# Fitting a nanobody to the strands of ORF-27 peptide

How do you cover a greasy patch when charged groups sit right beside it? That is the problem posed by our site on ORF-27 peptide, from Alphabaculovirus. Its strands display isoleucine, valine and leucine alongside arginine and aspartate, and the adjoining loops add histidine and proline. Burying hydrocarbon generally pays, while burying a charge without a partner costs.

Here is the target: MISLNQIIKIVITKSNLHGIHNVKLIDEKNDKIDDFYQAVLIVPPGIGKVFYQGLHVTGRVLRIEGTNVDLIYQKE

And here is our starting nanobody: EVQLVESGGGLVQPGRSLTLSCAASGFTVSSTYMGWYRQAPGKQRELVAAIFLEEKMYADSVKGRFTISRDNAKNSIYLQMNSLRPEDTALYYCAAYGRPNNLLYWGQGTQVTVSS

Predicted starting complex, target first:
């Protein structure tokens, strides 16, 4: 069960040039993809990192609506 | 039907200010990721500022000069642009990210030209 403002490991499943990427949450207990949630990662401008499919990063939970999760990129 | 209508662009001298407006219909701005993007000739469209819930985000090139804001009663967002520079010259687009389609919807754009 995830909570607002929680820092969660995620993997990019589809990258987009506009800076909102499709992601999946990674269960920290077993490092496996959690397929229950449908999630997106908002990347603020000026992050000098390239975001591509398969990249593992962390995000902070901004909103949870059922199985939909919106996160913002969090530097590790 | 989602619609985004930008206004407020124009020709101004360096150091002056402009306010861009984006009136939205077909969705509620308060619960939606929205942003201002700009595209100069021969360049890729870039995110300038975005607002989502309580989060406001800015490109490094505009921090301290530009301010994004939201008026929920008018279902609109704004971009206050202060201390304008020639390199801010671009076509400015309002954009909204929509579920369930996972699409970024675009307005028609409003031209900002900063010239001596």
């Amino acid at each position: 069960m995830i909570s607002l403002n929680q820092i969660i490991k995620i993997v990019i499943t589809k990258s987009n040039l506009h800076g909102i990427h499709n992601v999946k949450l990674i269960d920290e207990k077993n490092d496996k993809i959690d397929d229950f949630y449908q999630a997106v990662l908002i990347v603020p401008p000026g992050i000098g990192k390239v975001f591509y499919q398969g990249l593992h990063v962390t995000g902070r939970v901004l909103r949870i609506e059922g199985t939909n999760v919106d996160l913002i990129y969090q530097k590790e | 039907e989602v619609q985004l209508v930008e206004s407020g662009g124009g020709l101004v001298q360096p150091g002056r200010s402009l306010t861009l407006s984006c009136a939205a219909s077909g969705f509620t701005v308060s619960s939606t990721y929205m942003g201002w993007y700009r595209q100069a000739p021969g360049k890729q469209r870039e995110l300038v500022a975005a607002i989502f819930l309580e989060e406001k985000m800015y490109a490094d090139s505009v921090k301290g000069r530009f301010t994004i804001s939201r008026d929920n009663a008018k279902n609109s967002i704004y971009l206050q642009m202060n201390s304008l520079r020639p390199e801010d010259t671009a076509l400015y687009y309002c954009a909204a990210y929509g579920r369930p389609n996972n699409l970024l919807y675009w307005g028609q754009g409003t031209q900002v030209t900063v010239s001596s």

Numbering runs sequentially along each chain, without an antibody scheme. Every structure and effect I describe comes from a computed model and its rating of the interface, not from measurement. Each mutant is built on, and compared with, the best design so far.

## CDR2, CDR3 and the target's strands

The predicted binding verdict on L53E/R99D in the binder: far worse. Beforehand, Leu53 in CDR2 rests against target Leu62, while Arg99 in CDR3 forms a salt bridge with target Asp70 and hydrogen bonds to Asn68 and the Val69 backbone. The mutant cannot be placed reliably. An acid facing Asp70 is a plausible problem, but either substitution could be responsible.

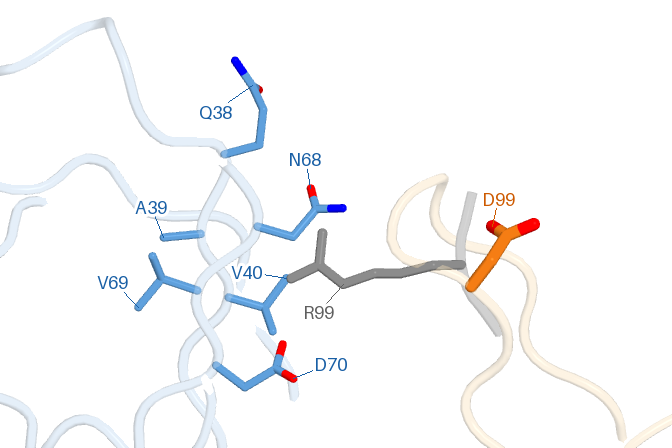
R99D laid onto the earlier pose near target Val40, Asn68, Val69 and Asp70, with the old side chain gray, the new one orange and target residues blue. In every panel, a dashed line is a polar contact in that particular model; a bond that most other predictions lack is treated as absent in the text.

Under N102E, predicted affinity for the target holds steady. Asn102 in CDR3 only grazes target Asn22, and glutamate makes a hydrogen bond to it. Perhaps that bond merely replaces bonds to water. We keep the starting design.

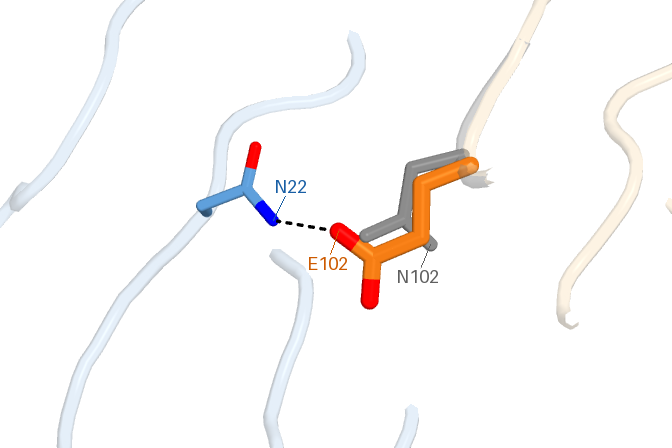
N102E beside target Asn22.

N102R is worth a look, because the opposite charge also leaves predicted binding about the same. The arginine reaches target Gln38 and the Ala39 backbone, while binder Arg99 lets go of target Val40 and loses its hydrogen bonds to Asn68 and Val69. Gains and losses may cancel, and binder Asn102 stays.

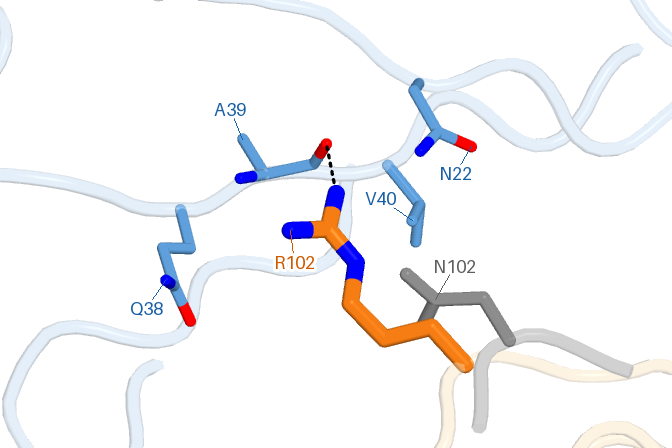
N102R with target Asn22, Gln38, Ala39 and Val40.

The Y97L change helps predicted binding. Tyr97 in CDR3 lies against target Ile20 and Val40. Leucine keeps only Ile20, but binder Asn102 now meets Val40, and binder Arg99 trades its hydrogen bond to target Asn68 for one to the Gln38 backbone. My inference is that this greasy patch prefers a side chain without a hydroxyl. This mutant becomes the best design so far.

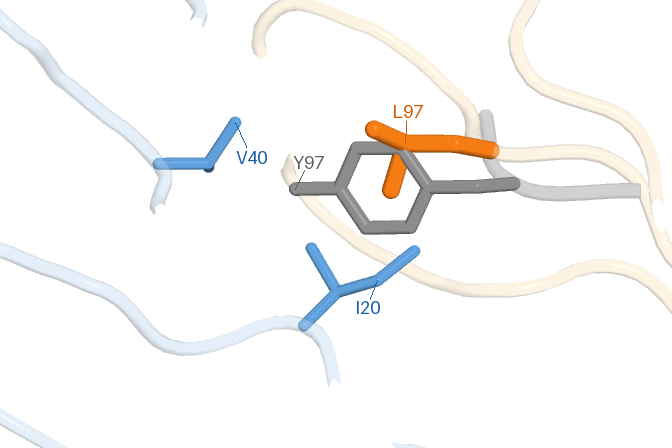
Y97L with target Ile20 and Val40.

## Around target Ile42 and Leu62

For Y33P/L104Q, the computed verdict is much weaker binding. Tyr33 in CDR1 ordinarily covers target Ile20 and Ile42, and Leu104 in CDR3 touches target His18. Now no trustworthy arrangement emerges. Proline removes an aromatic ring and constrains the backbone, while glutamine adds polarity, and we cannot separate their effects.

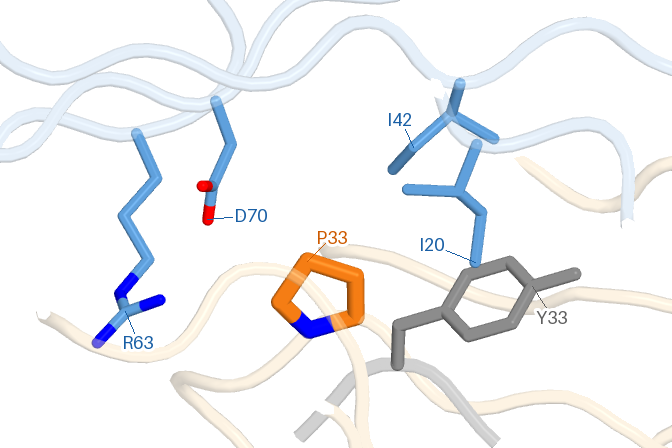
Y33P with target Ile20, Ile42, Arg63 and Asp70.

Under F52I, modelled affinity goes down. Phe52 in CDR2 spans target Ile42, Leu62, Arg63 and Asp70. Isoleucine misses Arg63, and binder Leu53 and Leu97 lose their hold on target Leu62 and Ile20, respectively. The broad ring seems to fill this space in a way that a smaller, branched chain cannot.

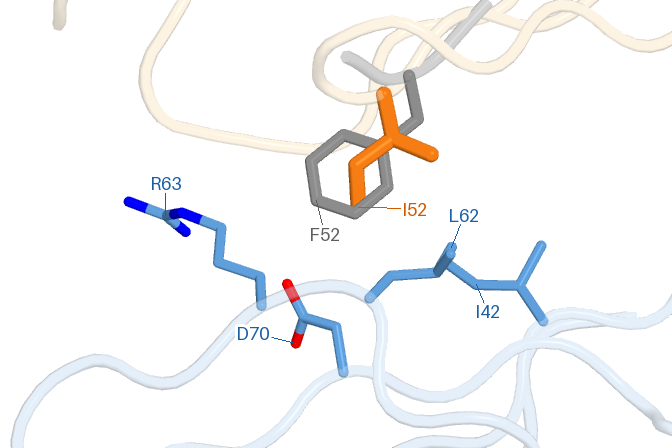
F52I among target Ile42, Leu62, Arg63 and Asp70.

L53I/E55R deserves a look, because it impairs predicted binding. Both CDR2 positions still touch target Leu62, and the new arginine also reaches target Ile72. But binder Glu55 has a salt bridge with target Arg60, and its replacement puts positive beside positive. Repulsion is the likely cost, although the isoleucine may contribute.

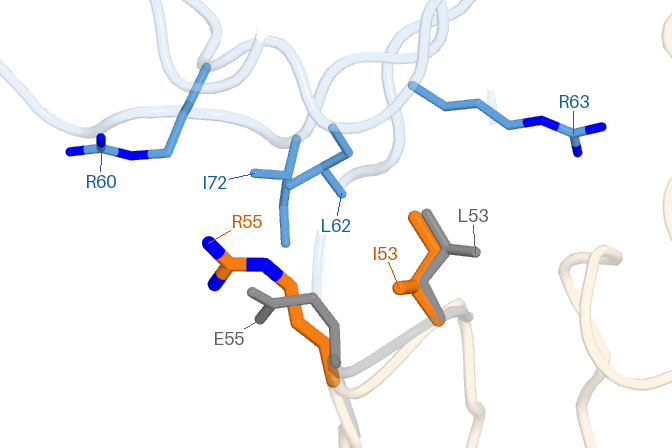
L53I/E55R with target Arg60, Leu62, Arg63 and Ile72.

## The patch at target Ile20 and Val40

The L97F change helps binding in the model. Where leucine touches only target Ile20, phenylalanine spans His18, Ile20 and Val40. Elsewhere, binder Glu55 gains target Ile72, and binder Arg99 regains its hydrogen bond to Asn68. So phenylalanine beats leucine, which beats tyrosine, suggesting that the patch favors a ring's reach without the hydroxyl. We carry Phe97 forward.

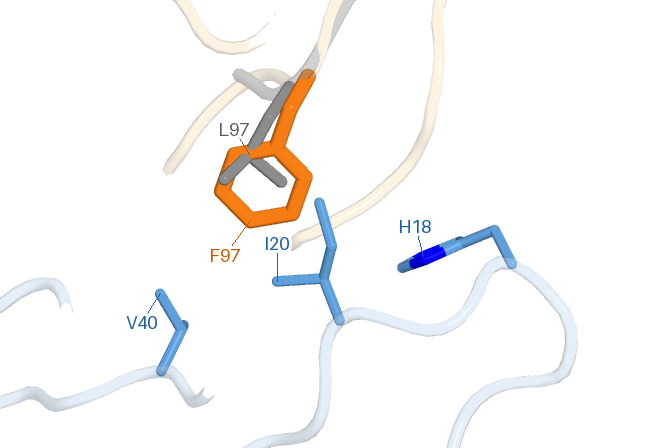
L97F with target His18, Ile20 and Val40.

The verdict on F97V/L103D: predicted binding worsens sharply. Valine retains target Ile20 but gives up His18 and Val40. Binder Leu103 only brushes His18, and aspartate there finds no lasting partner. Binder Arg99 also loses target Asn68 and Val69. Valine may simply be too short, though the added charge clouds that reading.

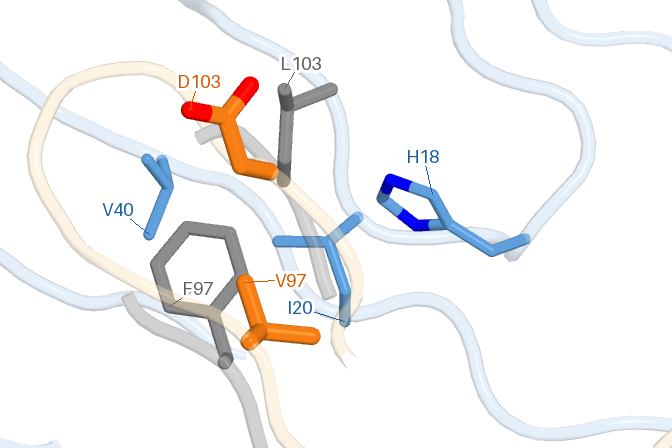
F97V/L103D with target His18, Ile20 and Val40.

Under S31D/Y33I, expected affinity falls steeply. Yet both CDR1 positions keep their partners: position 31 still bonds through its backbone to target Arg63, and position 33 still meets target Ile20 and Ile42. Binder Arg99 does lose target Gln38 and Val40, but the contacts do not readily explain so large a drop.

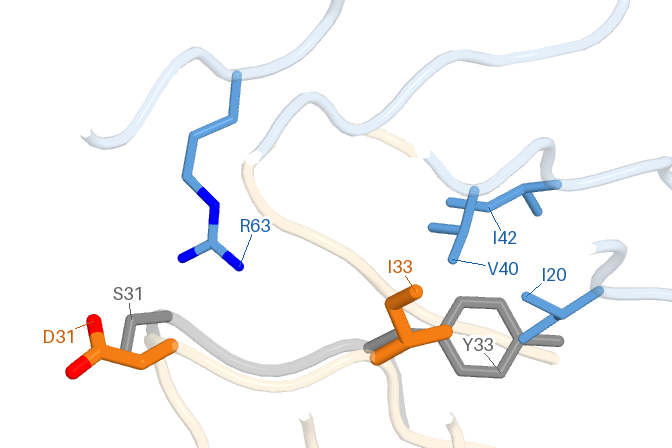
S31D/Y33I with target Ile20, Val40, Ile42 and Arg63.

## Target Leu62 and its charged neighbors

R99G merits attention, because it severely impairs predicted binding. In the best design so far, binder Arg99 pairs with target Asp70, lies against Val40, and hydrogen bonds to Asn68 and the backbones of Gln38 and Val69. With glycine, the model finds no convincing complex. This substitution comes alone, so position 99 matters in its own right, probably through that polar network.

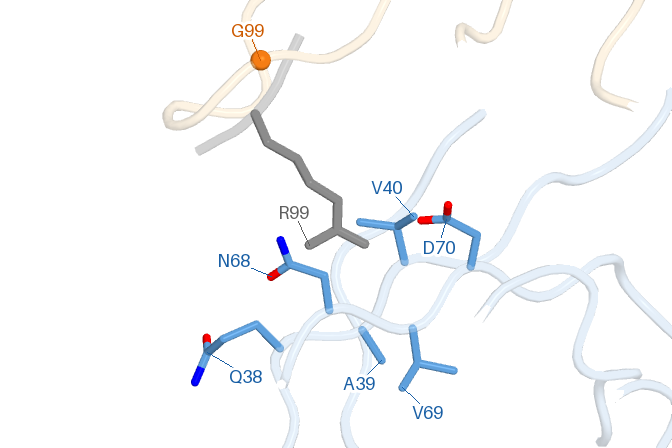
R99G laid onto the earlier pose near target Gln38, Val40, Asn68, Val69 and Asp70.

The L53G/Y58R change badly hurts computed binding. Binder Leu53, which by now leans on target Leu62 and Arg63, gives way to a glycine with no stable contact. Position 58, also in CDR2, skims target Pro45 either way. Lost packing at position 53 is the simpler explanation, though this pair cannot prove it.

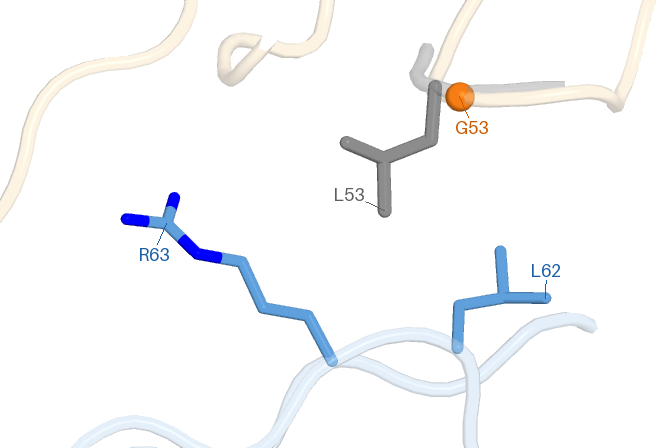
L53G with target Leu62 and Arg63.

For L53W alone, the predicted binding verdict is far worse. Tryptophan keeps target Arg63 but loses Leu62, and the backbone of binder Ser31 loses its hydrogen bond to Arg63. Extra hydrophobic bulk apparently cannot stand in for the fit of leucine.

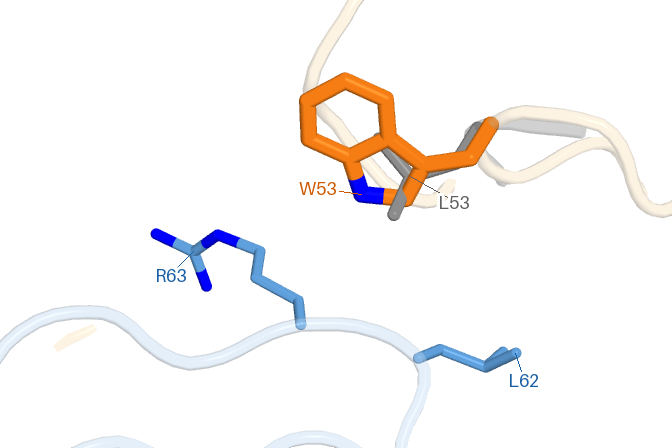
L53W with target Leu62 and Arg63.

Under E55D/F97D, modelled affinity goes far down. Aspartate at binder position 55 keeps the charge but is one carbon shorter, and the salt bridge to target Arg60 disappears. At binder position 97, an acid now sits against target Ile20, with His18 and Val40 lost. Short reach and misplaced charge could both contribute.

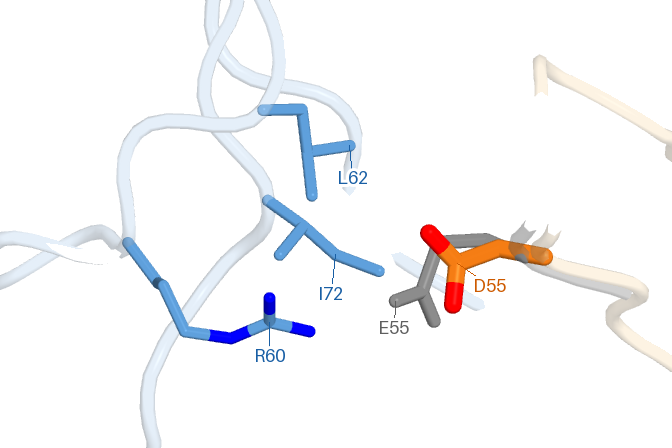
E55D with target Arg60, Leu62 and Ile72.

## From target His18 across the strands

K56L/L104F is worth a look, because it improves predicted binding. Position 56 in CDR2 has no persistent target contact as lysine or leucine. Position 104 in CDR3 meets target His18 before and after, and framework Tyr37 now settles against that histidine again, while binder Arg99 releases target Asn68. An aromatic ring may suit the histidine, but neither substitution is tested alone. Both join the best design so far.

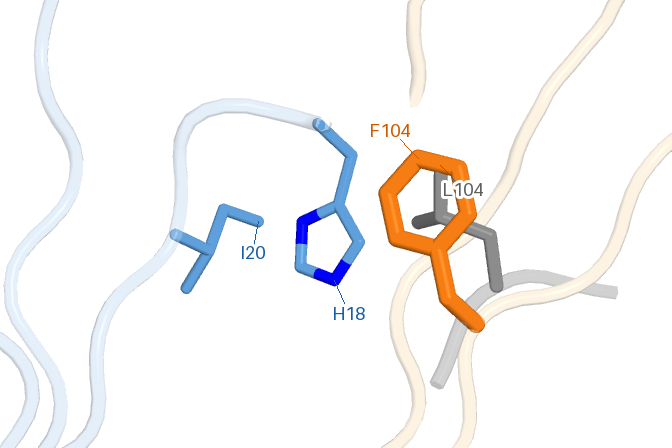
L104F with target His18 and Ile20.

The L53W/F104L change greatly hurts expected binding. Tryptophan again loses target Leu62 and keeps Arg63. The restored Leu104 still touches target His18, though binder Phe97 no longer does. Since L53W is so damaging by itself, we learn little here about position 104.

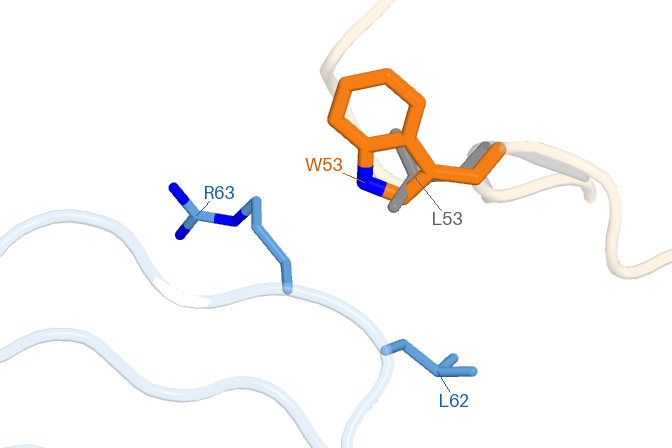
L53W beside target Leu62 and Arg63.

The computed verdict on R99Y: binding is much worse. Tyrosine makes no consistent contact, so the salt bridge to target Asp70 and the bonds to the Gln38 and Val69 backbones vanish. As with glycine and aspartate, what seems to be missing is arginine's long reach and positively charged tip.

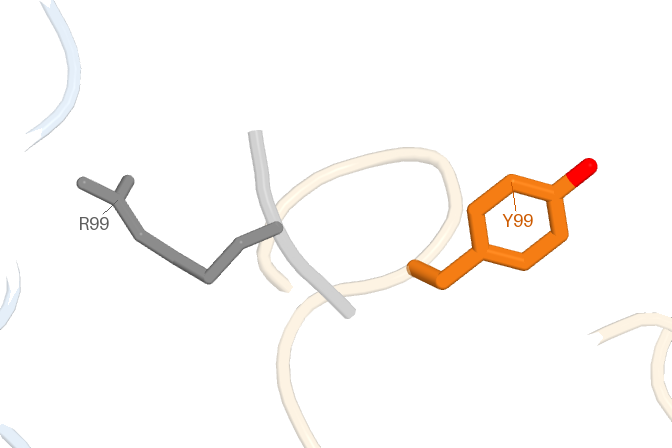
R99Y with the old binder laid onto the new pose, and no target residue close enough to be drawn.

Under Y33L, predicted affinity goes down. Leucine still touches target Ile20 and Ile42, but binder Phe97 loses target His18 and binder Ala59 loses Pro45, while binder Phe104 and Trp106 pick up Ile20 and His18, respectively. The flat tyrosine ring may help set how the whole nanobody sits, and we keep it.

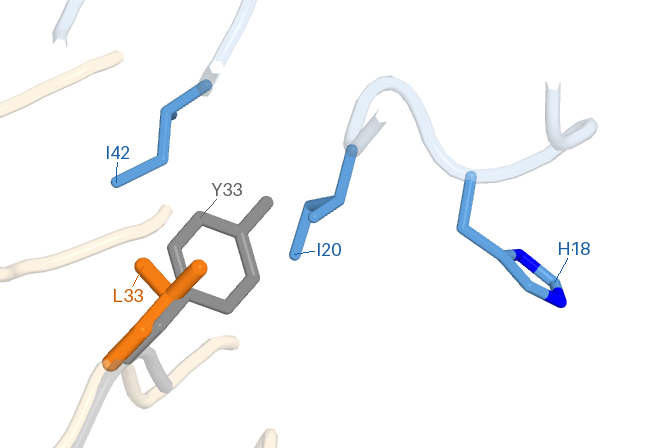
Y33L with target His18, Ile20 and Ile42.

## The whole interface

The best design overall carries K56L/Y97F/L104F relative to the start. It is predicted to bind far better, with a confidently modelled interface.

Its sequence is: EVQLVESGGGLVQPGRSLTLSCAASGFTVSSTYMGWYRQAPGKQRELVAAIFLEELMYADSVKGRFTISRDNAKNSIYLQMNSLRPEDTALYYCAAFGRPNNLFYWGQGTQVTVSS

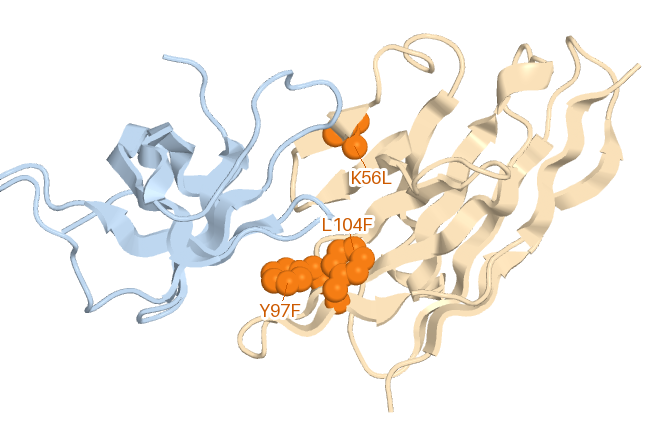
The final complex, with the target pale blue, the binder pale orange and side chains that differ from the start as orange spheres.

So what does this target want? Over its hydrophobic residues, the predictions favor rings on the binder: Phe97 across target His18, Ile20 and Val40, Tyr33 on Ile20 and Ile42, and Phe52 on Ile42 and Leu62. Beside these, they favor the moderate size of binder Leu53. Binder Phe104, against target His18, is favored together with Leu56.

For the target's charges, the predictions favor long side chains of opposite sign: binder Arg99 for Asp70 and the nearby backbone, and binder Glu55 for Arg60. Binder position 102 tolerates either charge without benefit.

They advise against replacing binder Arg99, trading the rings at positions 33, 52 and 97 for aliphatic chains, or putting tryptophan at 53. Less certainly, because those substitutions come in pairs, they also advise against shortening Glu55, reversing its charge, or placing an acid on the greasy patch.